# Mutations in a nanobody against a DUF5713 family protein

The target was a bacterial DUF5713 family protein, with the sequence: MCNFLVDKCKAIFLNVCERIEQEKPQNLDKLYAITHEATEQINDLQDEFDENDSEIETVARDCFGTTMYFIAQTYGFEDADIEELIAPRDW

The starting nanobody, numbered sequentially rather than by an antibody scheme, was: EVQLVESGGGLVQPGGSLRLSCAASGRTDDNFRSGWFRQAPGKGRELVASILILLDVTYYPDSVEGRFTISRDNAKRMVYLQMNSLRAEDTAVYYCAAYEIDSGLRPLRYWGQGTQVTVSS

A model of the two together, with the target as the first chain:
Amino acid sequence: MCNFLVDKCKAIFLNVCERIEQEKPQNLDKLYAITHEATEQINDLQDEFDENDSEIETVARDCFGTTMYFIAQTYGFEDADIEELIAPRDW
Amino acid sequence: EVQLVESGGGLVQPGGSLRLSCAASGRTDDNFRSGWFRQAPGKGRELVASILILLDVTYYPDSVEGRFTISRDNAKRMVYLQMNSLRAEDTAVYYCAAYEIDSGLRPLRYWGQGTQVTVSS
């Protein structure tokens, strides 16, 4: 389930990884700036997730948040807060 | 329940190599992340290698970059850490971590028991 849903935003998530590698954020505020921009891009794609099943829509929201969280942790930001990572979400 | 067992630790001379293995058993989902951590006496546990499987991304802190390599074999449910050019400061207990999502899609982290690596002349 999560893998399929994350694939729809895969370019956005890969861009977060590339930005972290290039910009090397030194604190959580700089990390959040990167993830907030990505979250806004996901907001813009919200209309493309035309779902007939409200359960699928709820699962997608959780999958996107969890994916952003695991990206942060993968790059060593173990103290990143999932709600802060995706704070500007409208989903 | 996920259970993790590390192996491959031991005593090695500076400049030597070791390969650590982490065997996972029990339920695993698509496993978004695996990692290796270490803890030297009197210090906190620090990340030394991480892999985000879904996006095929790896990360290493500067202290081990170029010397350590994380890899995996999903069919065997194994995660490995290849450690080359070992130094005395690499002496620590090494732990693997596995990350799952519970039924509410919340992240879960599991730790192994650890394996000792000692780098000494």

All structures and outcomes were computed, with each effect judged from interface scores and none measured in an experiment.

## L55K

L55K scored below the starting design, which remained the incumbent. In CDR2, L55 had rested against the target's K10, F13, L14 and I71, a largely nonpolar patch. The lysine variant could not be placed reliably on the target. A positive charge probably suited neither those greasy side chains nor the neighboring target lysine.

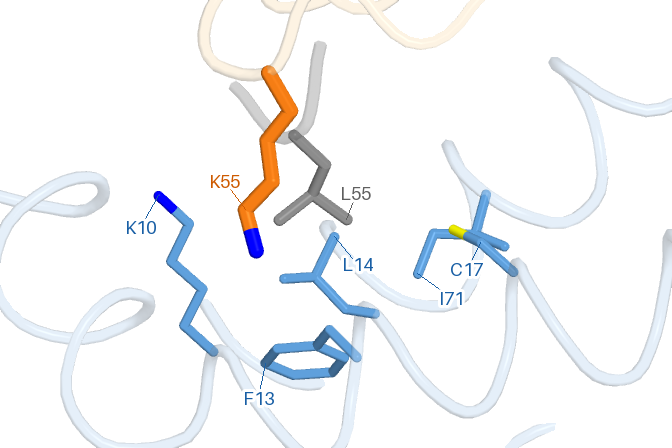
L55K overlaid on the earlier pose near target K10, F13, L14 and I71, with the old side chain gray, the new one orange and target residues blue. Throughout, dashed lines are the polar contacts of just the one model drawn; the discussion ignores those that don't recur across predictions.

## Y99R+P107V

Y99R+P107V was predicted to be tolerated, scoring about level with the incumbent, and was not carried forward. In CDR3, Y99 had lain against target F70, whereas arginine formed a hydrogen bond to target Q73 and a salt bridge to target E78. V107 kept proline's contact with target Y69 but not with F70. The binder's R109 lost its own bridge to E78, so the new polar contacts may merely have offset the losses.

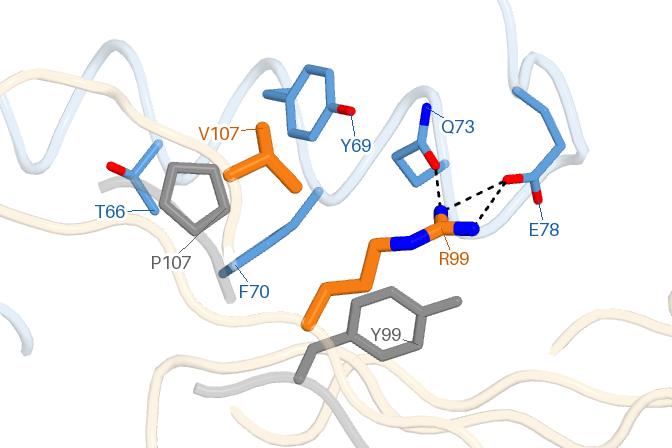
Y99R+P107V with target Y69, F70, Q73 and E78.

## L54F+P107T

Predicted binding was weaker with L54F+P107T, and the incumbent stayed. The CDR2 phenylalanine met target K10, where leucine had touched N3 and V6, and the binder's L52 lost target T74. T107 preserved proline's contacts with target Y69 and F70. Either the bulkier ring or the loss of proline's rigidity could have been responsible.

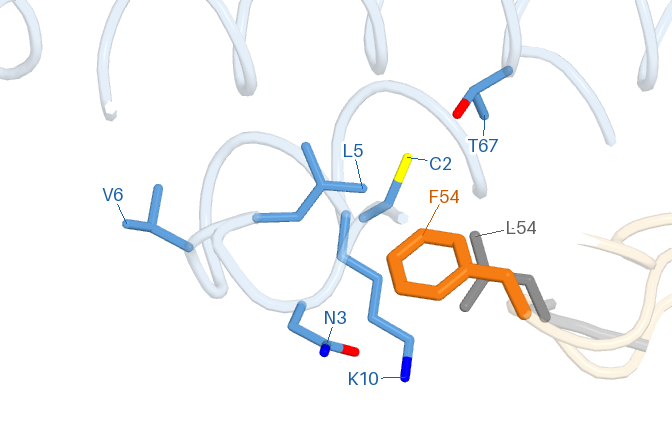
L54F with target N3, V6 and K10.

## R33S+P107W

R33S+P107W was inferior by the score and was dropped. R33, in CDR1, had lain along target Q73 and T74, hydrogen-bonded to the Q73 backbone and paired with E78. Serine was too short to span that region, while tryptophan may have crowded target Y69 and F70. The modelled complex was too uncertain to tell these effects apart.

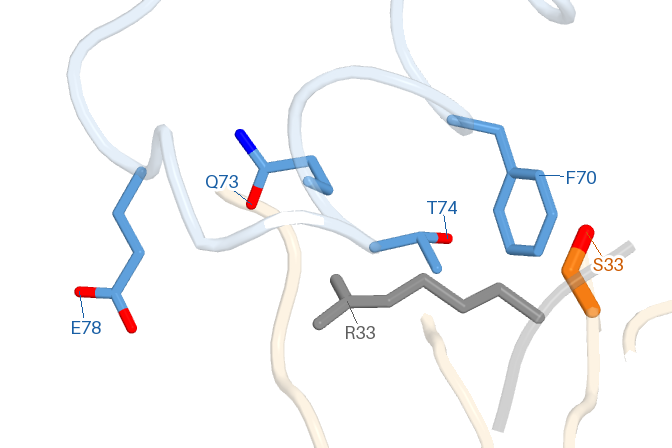
R33S with target F70, Q73, T74 and E78.

## E100S

E100S scored above the incumbent and replaced it. This CDR3 position only grazed target F70, whether as glutamate or as serine. Elsewhere, the binder's I101 lost target T66 and its R109 lost the salt bridge to E78, so the contacts did not explain the gain. Removing a negative charge near an acidic target may have helped, as might a change in the loop's preferred shape.

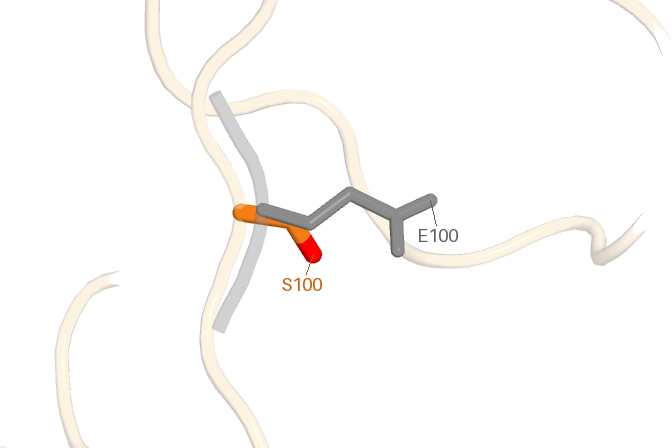
E100S, with no target residue close enough to be drawn.

## L54M+Y59H

L54M+Y59H was predicted to be damaging and was not kept. Methionine retained leucine's contact with target N3 and exchanged T67 for V6. In CDR2, histidine still met target T74 and Y75, as tyrosine had. However, the binder's S50 lost its hydrogen bond to the T74 backbone, and framework residue F37 lost target E78. The smaller, more polar ring may have seated this edge less well, although neither mutation was tested alone.

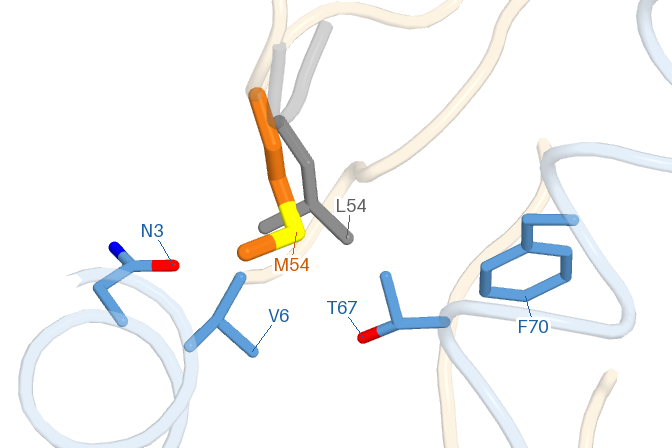
L54M with target N3, V6 and T67.

## S50I+Y59F

S50I+Y59F scored far below the incumbent and was discarded. S50, in CDR2, had sat against target T74 and hydrogen-bonded to its backbone, with Y59 covering T74 and Y75. No dependable binding arrangement emerged for the variant. Isoleucine added bulk and removed the bonding hydroxyl, a plausible cause, but the loss of the tyrosine hydroxyl could also have mattered.

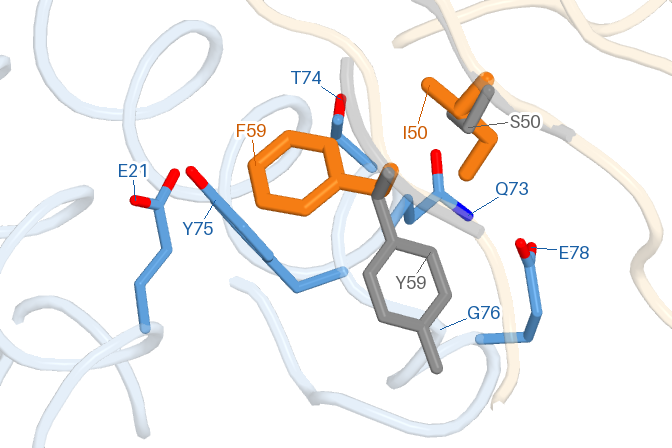
S50I+Y59F overlaid on the earlier pose near target T74, Y75 and G76.

## L52S+Y99F

With L52S+Y99F, predicted binding was much weaker, and the incumbent stood. L52, in CDR2, had nestled among target F70, I71 and T74, while Y99 leaned on F70. The variant's position on the target was unresolved. Phenylalanine preserved an aromatic ring, whereas serine gave up most of a hydrophobic side chain, making L52S the likelier cause on chemical grounds.

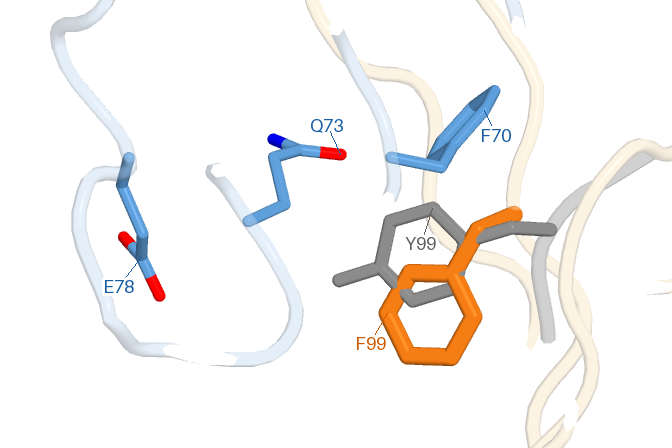
Y99F with target F70, Q73 and E78.

## F32E

F32E was inferior to the incumbent by the score and was set aside. The CDR1 phenylalanine had contacted target C2 and F70. Glutamate kept only F70, and the binder's I101 regained target T66. A carboxylate was probably a poor substitute for a ring against this nonpolar surface.

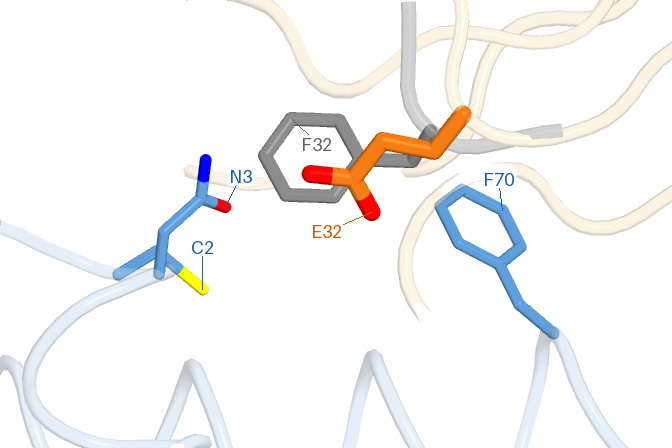
F32E with target C2, N3 and F70.

## F32P+S100G

F32P+S100G scored below the incumbent and went no further. Proline held on to target F70 but lost C2, and glycine, like serine, hardly reached F70. The binder's R109 recovered its salt bridge to target E78, while its L105 lost target V59 and a backbone hydrogen bond to T66. Proline restricts a backbone and glycine loosens it, so either could have altered how the loops sat.

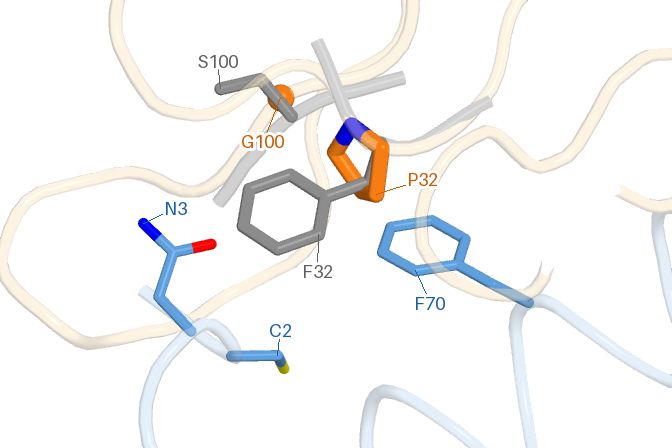
F32P+S100G with target C2, N3 and F70.

## L52R+L105Y

L52R+L105Y was predicted to be severely damaging and was rejected. L52 had occupied the target's F70, I71 and T74 patch. In CDR3, L105 had touched target V59 and D62, with its backbone bonded to T66. The variant yielded no trustworthy model of the complex. Arginine would have put a charge in a hydrophobic site, although the larger tyrosine may have contributed too.

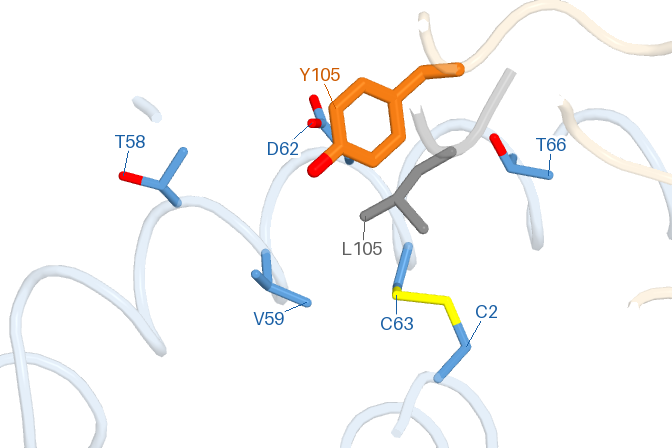
L105Y overlaid on the earlier pose near target V59, D62 and T66.

## F32A+L55W

Predicted binding weakened with F32A+L55W, leaving the incumbent in place. Alanine kept target F70 and touched M1 in place of C2. Tryptophan retained target K10, F13 and L14 and reached L5 and T67, but lost I71. The binder's L52 also lost I71, and its L54 lost target N3. The large ring may have displaced its CDR2 neighbors, or the missing F32 ring may have been the greater cost.

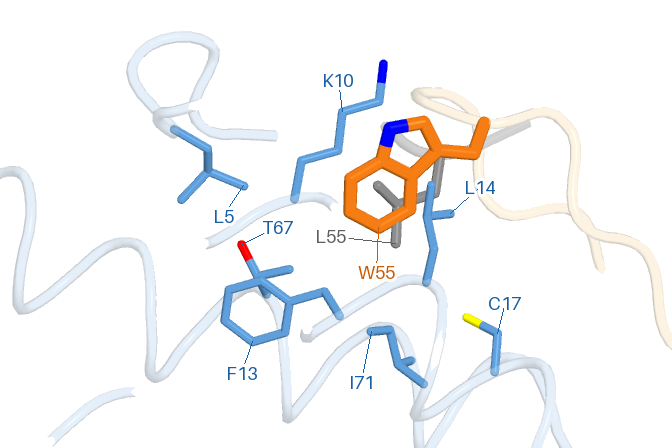
L55W with target L5, K10, F13, L14, T67 and I71.

## R33V+L105Q

R33V+L105Q was superior by the score and became the incumbent. Valine gave up arginine's contacts with target Q73, T74 and E78 and settled against F70. Glutamine only brushed target D62, without leucine's V59 contact or the backbone bond to T66. The binder's Y99 gained target Q73 and its R109 paired with E78 again, while its F32, L54 and L55 lost target C2, N3 and I71, respectively.

A compact nonpolar group beside F70 may have served better than a long charged one, particularly with R109 available for E78. The two mutations arrived together, so neither could be given the credit.

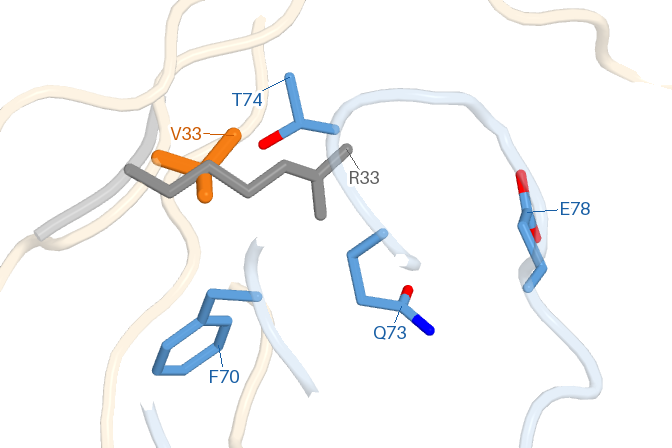
R33V with target F70, Q73, T74 and E78.

## N31V+V57R

N31V+V57R was predicted to be advantageous and took over as the incumbent. Position 31, in CDR1, had no consistent target contact before or after. In CDR2, V57 had touched target C17 and Y75. Arginine kept C17, gave up Y75, picked up L14 as the binder's L55 lost it, and formed a salt bridge with target E21.

Arginine can lay its hydrocarbon stem over a nonpolar patch and deliver its charge to an acid at the edge. That was a plausible source of the gain, although an indirect effect of N31V could not be excluded.

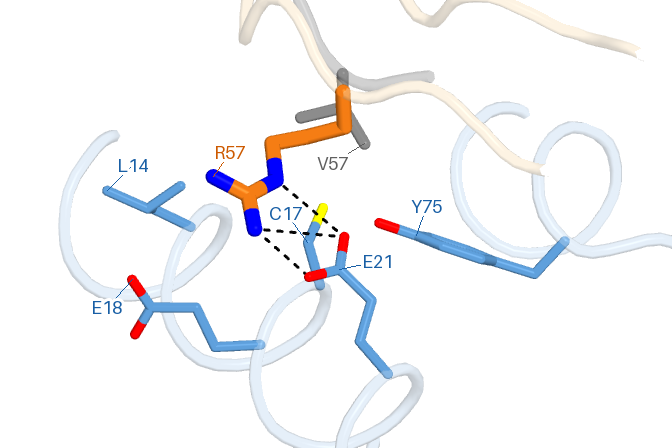
V57R with target L14, C17, E21 and Y75.

## Q105L

Q105L scored far below the incumbent, so glutamine stayed. In the incumbent, Q105 only skimmed target T66, yet restoring leucine left the binder without a convincing placement. So faint a contact did not explain the large drop. Earlier designs had accommodated leucine here, which suggested that its effect depended on the other mutations, perhaps through the shape of CDR3.

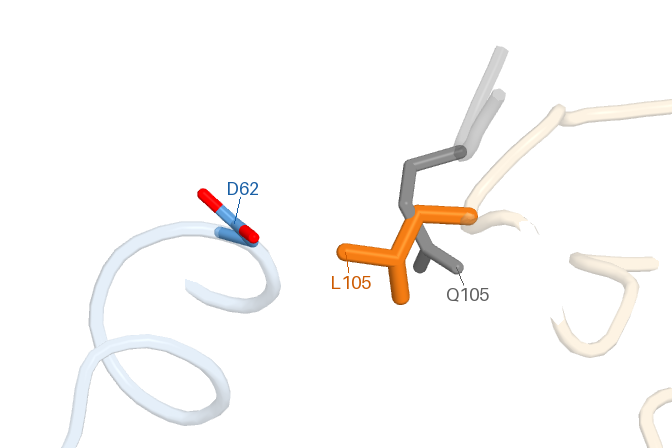
Q105L overlaid on the earlier pose near target D62.

## Y99A+P107G

Y99A+P107G was inferior by the score and was not adopted. Alanine still touched target F70 and Q73, though it offered much less surface than tyrosine. Glycine lost proline's contact with target F70 and scarcely reached Y69. The binder's V33 gained target T74, and target L14 passed from R57 to L55. Trimming both CDR3 side chains probably left the target's aromatic rings less well covered.

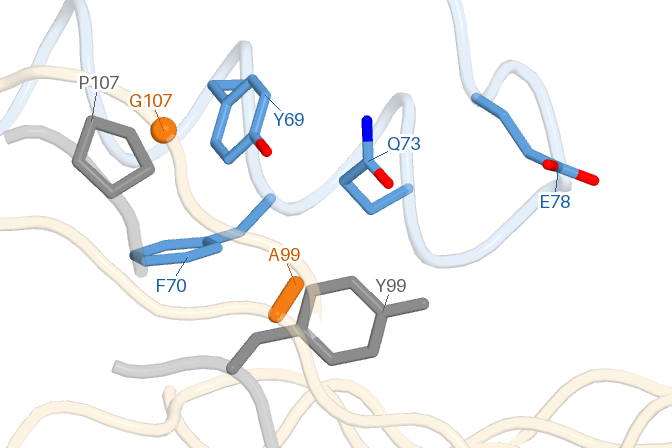
Y99A+P107G with target Y69, F70 and Q73.

## F32M+Y99A

F32M+Y99A gave weaker predicted binding, and the incumbent was retained. Methionine met target F70, as phenylalanine had, while alanine kept F70 but lost Q73. The binder's I101 gained target T66 and its R109 hydrogen-bonded to Q73. These additions apparently did not make up for removing both aromatic rings from around F70.

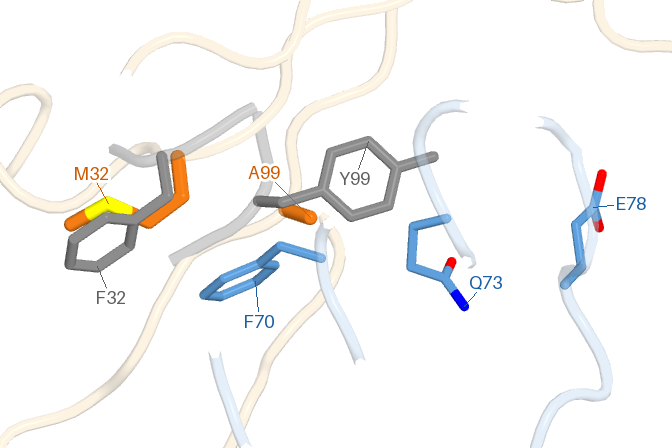
F32M+Y99A with target F70, Q73 and E78.

## Y99A

Y99A alone was predicted to be damaging and was dropped. Alanine touched target F70 but no longer Q73, the binder's P107 lost F70, and target L14 again passed from R57 to L55. Tyrosine's bulk probably both covered the target and supported nearby CDR3 residues. This mutation could therefore have accounted for at least part of the decline in both pairs that contained it.

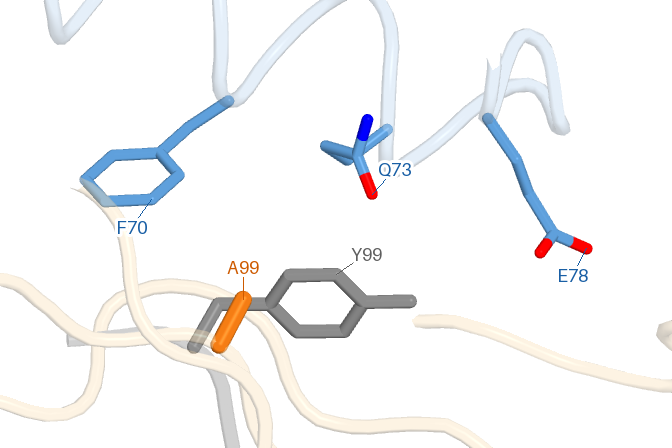
Y99A with target F70, Q73 and E78.

## L52S

L52S alone scored far below the incumbent, which was kept. Leucine had fitted against target I71 and T74, whereas serine made only glancing contact with T74. The binder's L55 shifted from target F13 to L14 and I71, its R57 lost L14, and its L47 gained target G76. The rearrangement suggested that L52 was a hydrophobic anchor for CDR2, consistent with the large drops in both pairs that had replaced it.

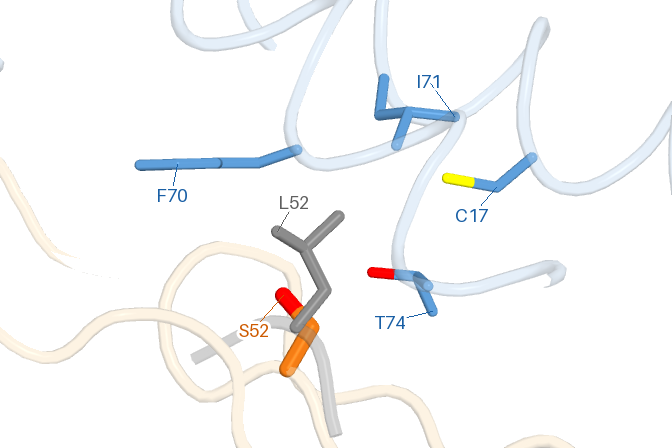
L52S with target F70, I71 and T74.

## The final design and what the predictions favored

The best design overall carried N31V+R33V+V57R+E100S+L105Q. It scored far above the starting nanobody, and its interface was predicted with confidence.

Its sequence was: EVQLVESGGGLVQPGGSLRLSCAASGRTDDVFVSGWFRQAPGKGRELVASILILLDRTYYPDSVEGRFTISRDNAKRMVYLQMNSLRAEDTAVYYCAAYSIDSGQRPLRYWGQGTQVTVSS

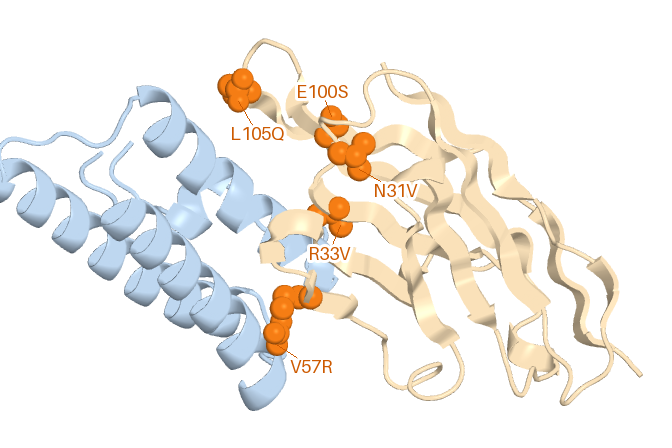
The whole final complex, with the target pale blue, the binder pale orange and the side chains that differ from the start as orange spheres.

The predictions favored nonpolar coverage of the target helix bearing Y69, F70, I71, T74 and Y75. The binder's F32, V33, Y99, I101 and P107 surrounded F70, while L52 met I71 and T74, and Y59 met T74 and Y75. Single mutations supported leucine at 52, a large side chain at 99 and phenylalanine over glutamate at 32. The small S50 supplied a hydrogen bond to the T74 backbone, and L55 provided a hydrophobic contact with F13 on another target helix.

Positive charge was favored where it could reach a target acid, with the binder's R57 at E21 and R109 at E78, the latter also contacted by framework F37. Serine was preferred to glutamate at binder position 100, and glutamine to leucine at 105 in the final background, although neither made substantial contact.

The predictions argued against a small polar residue at binder position 52, lysine at 55, glutamate at 32 and alanine at 99. More tentatively, because the evidence came from paired mutations, they also disfavored added bulk at 50, charge at 52 and glycine or tryptophan at 107.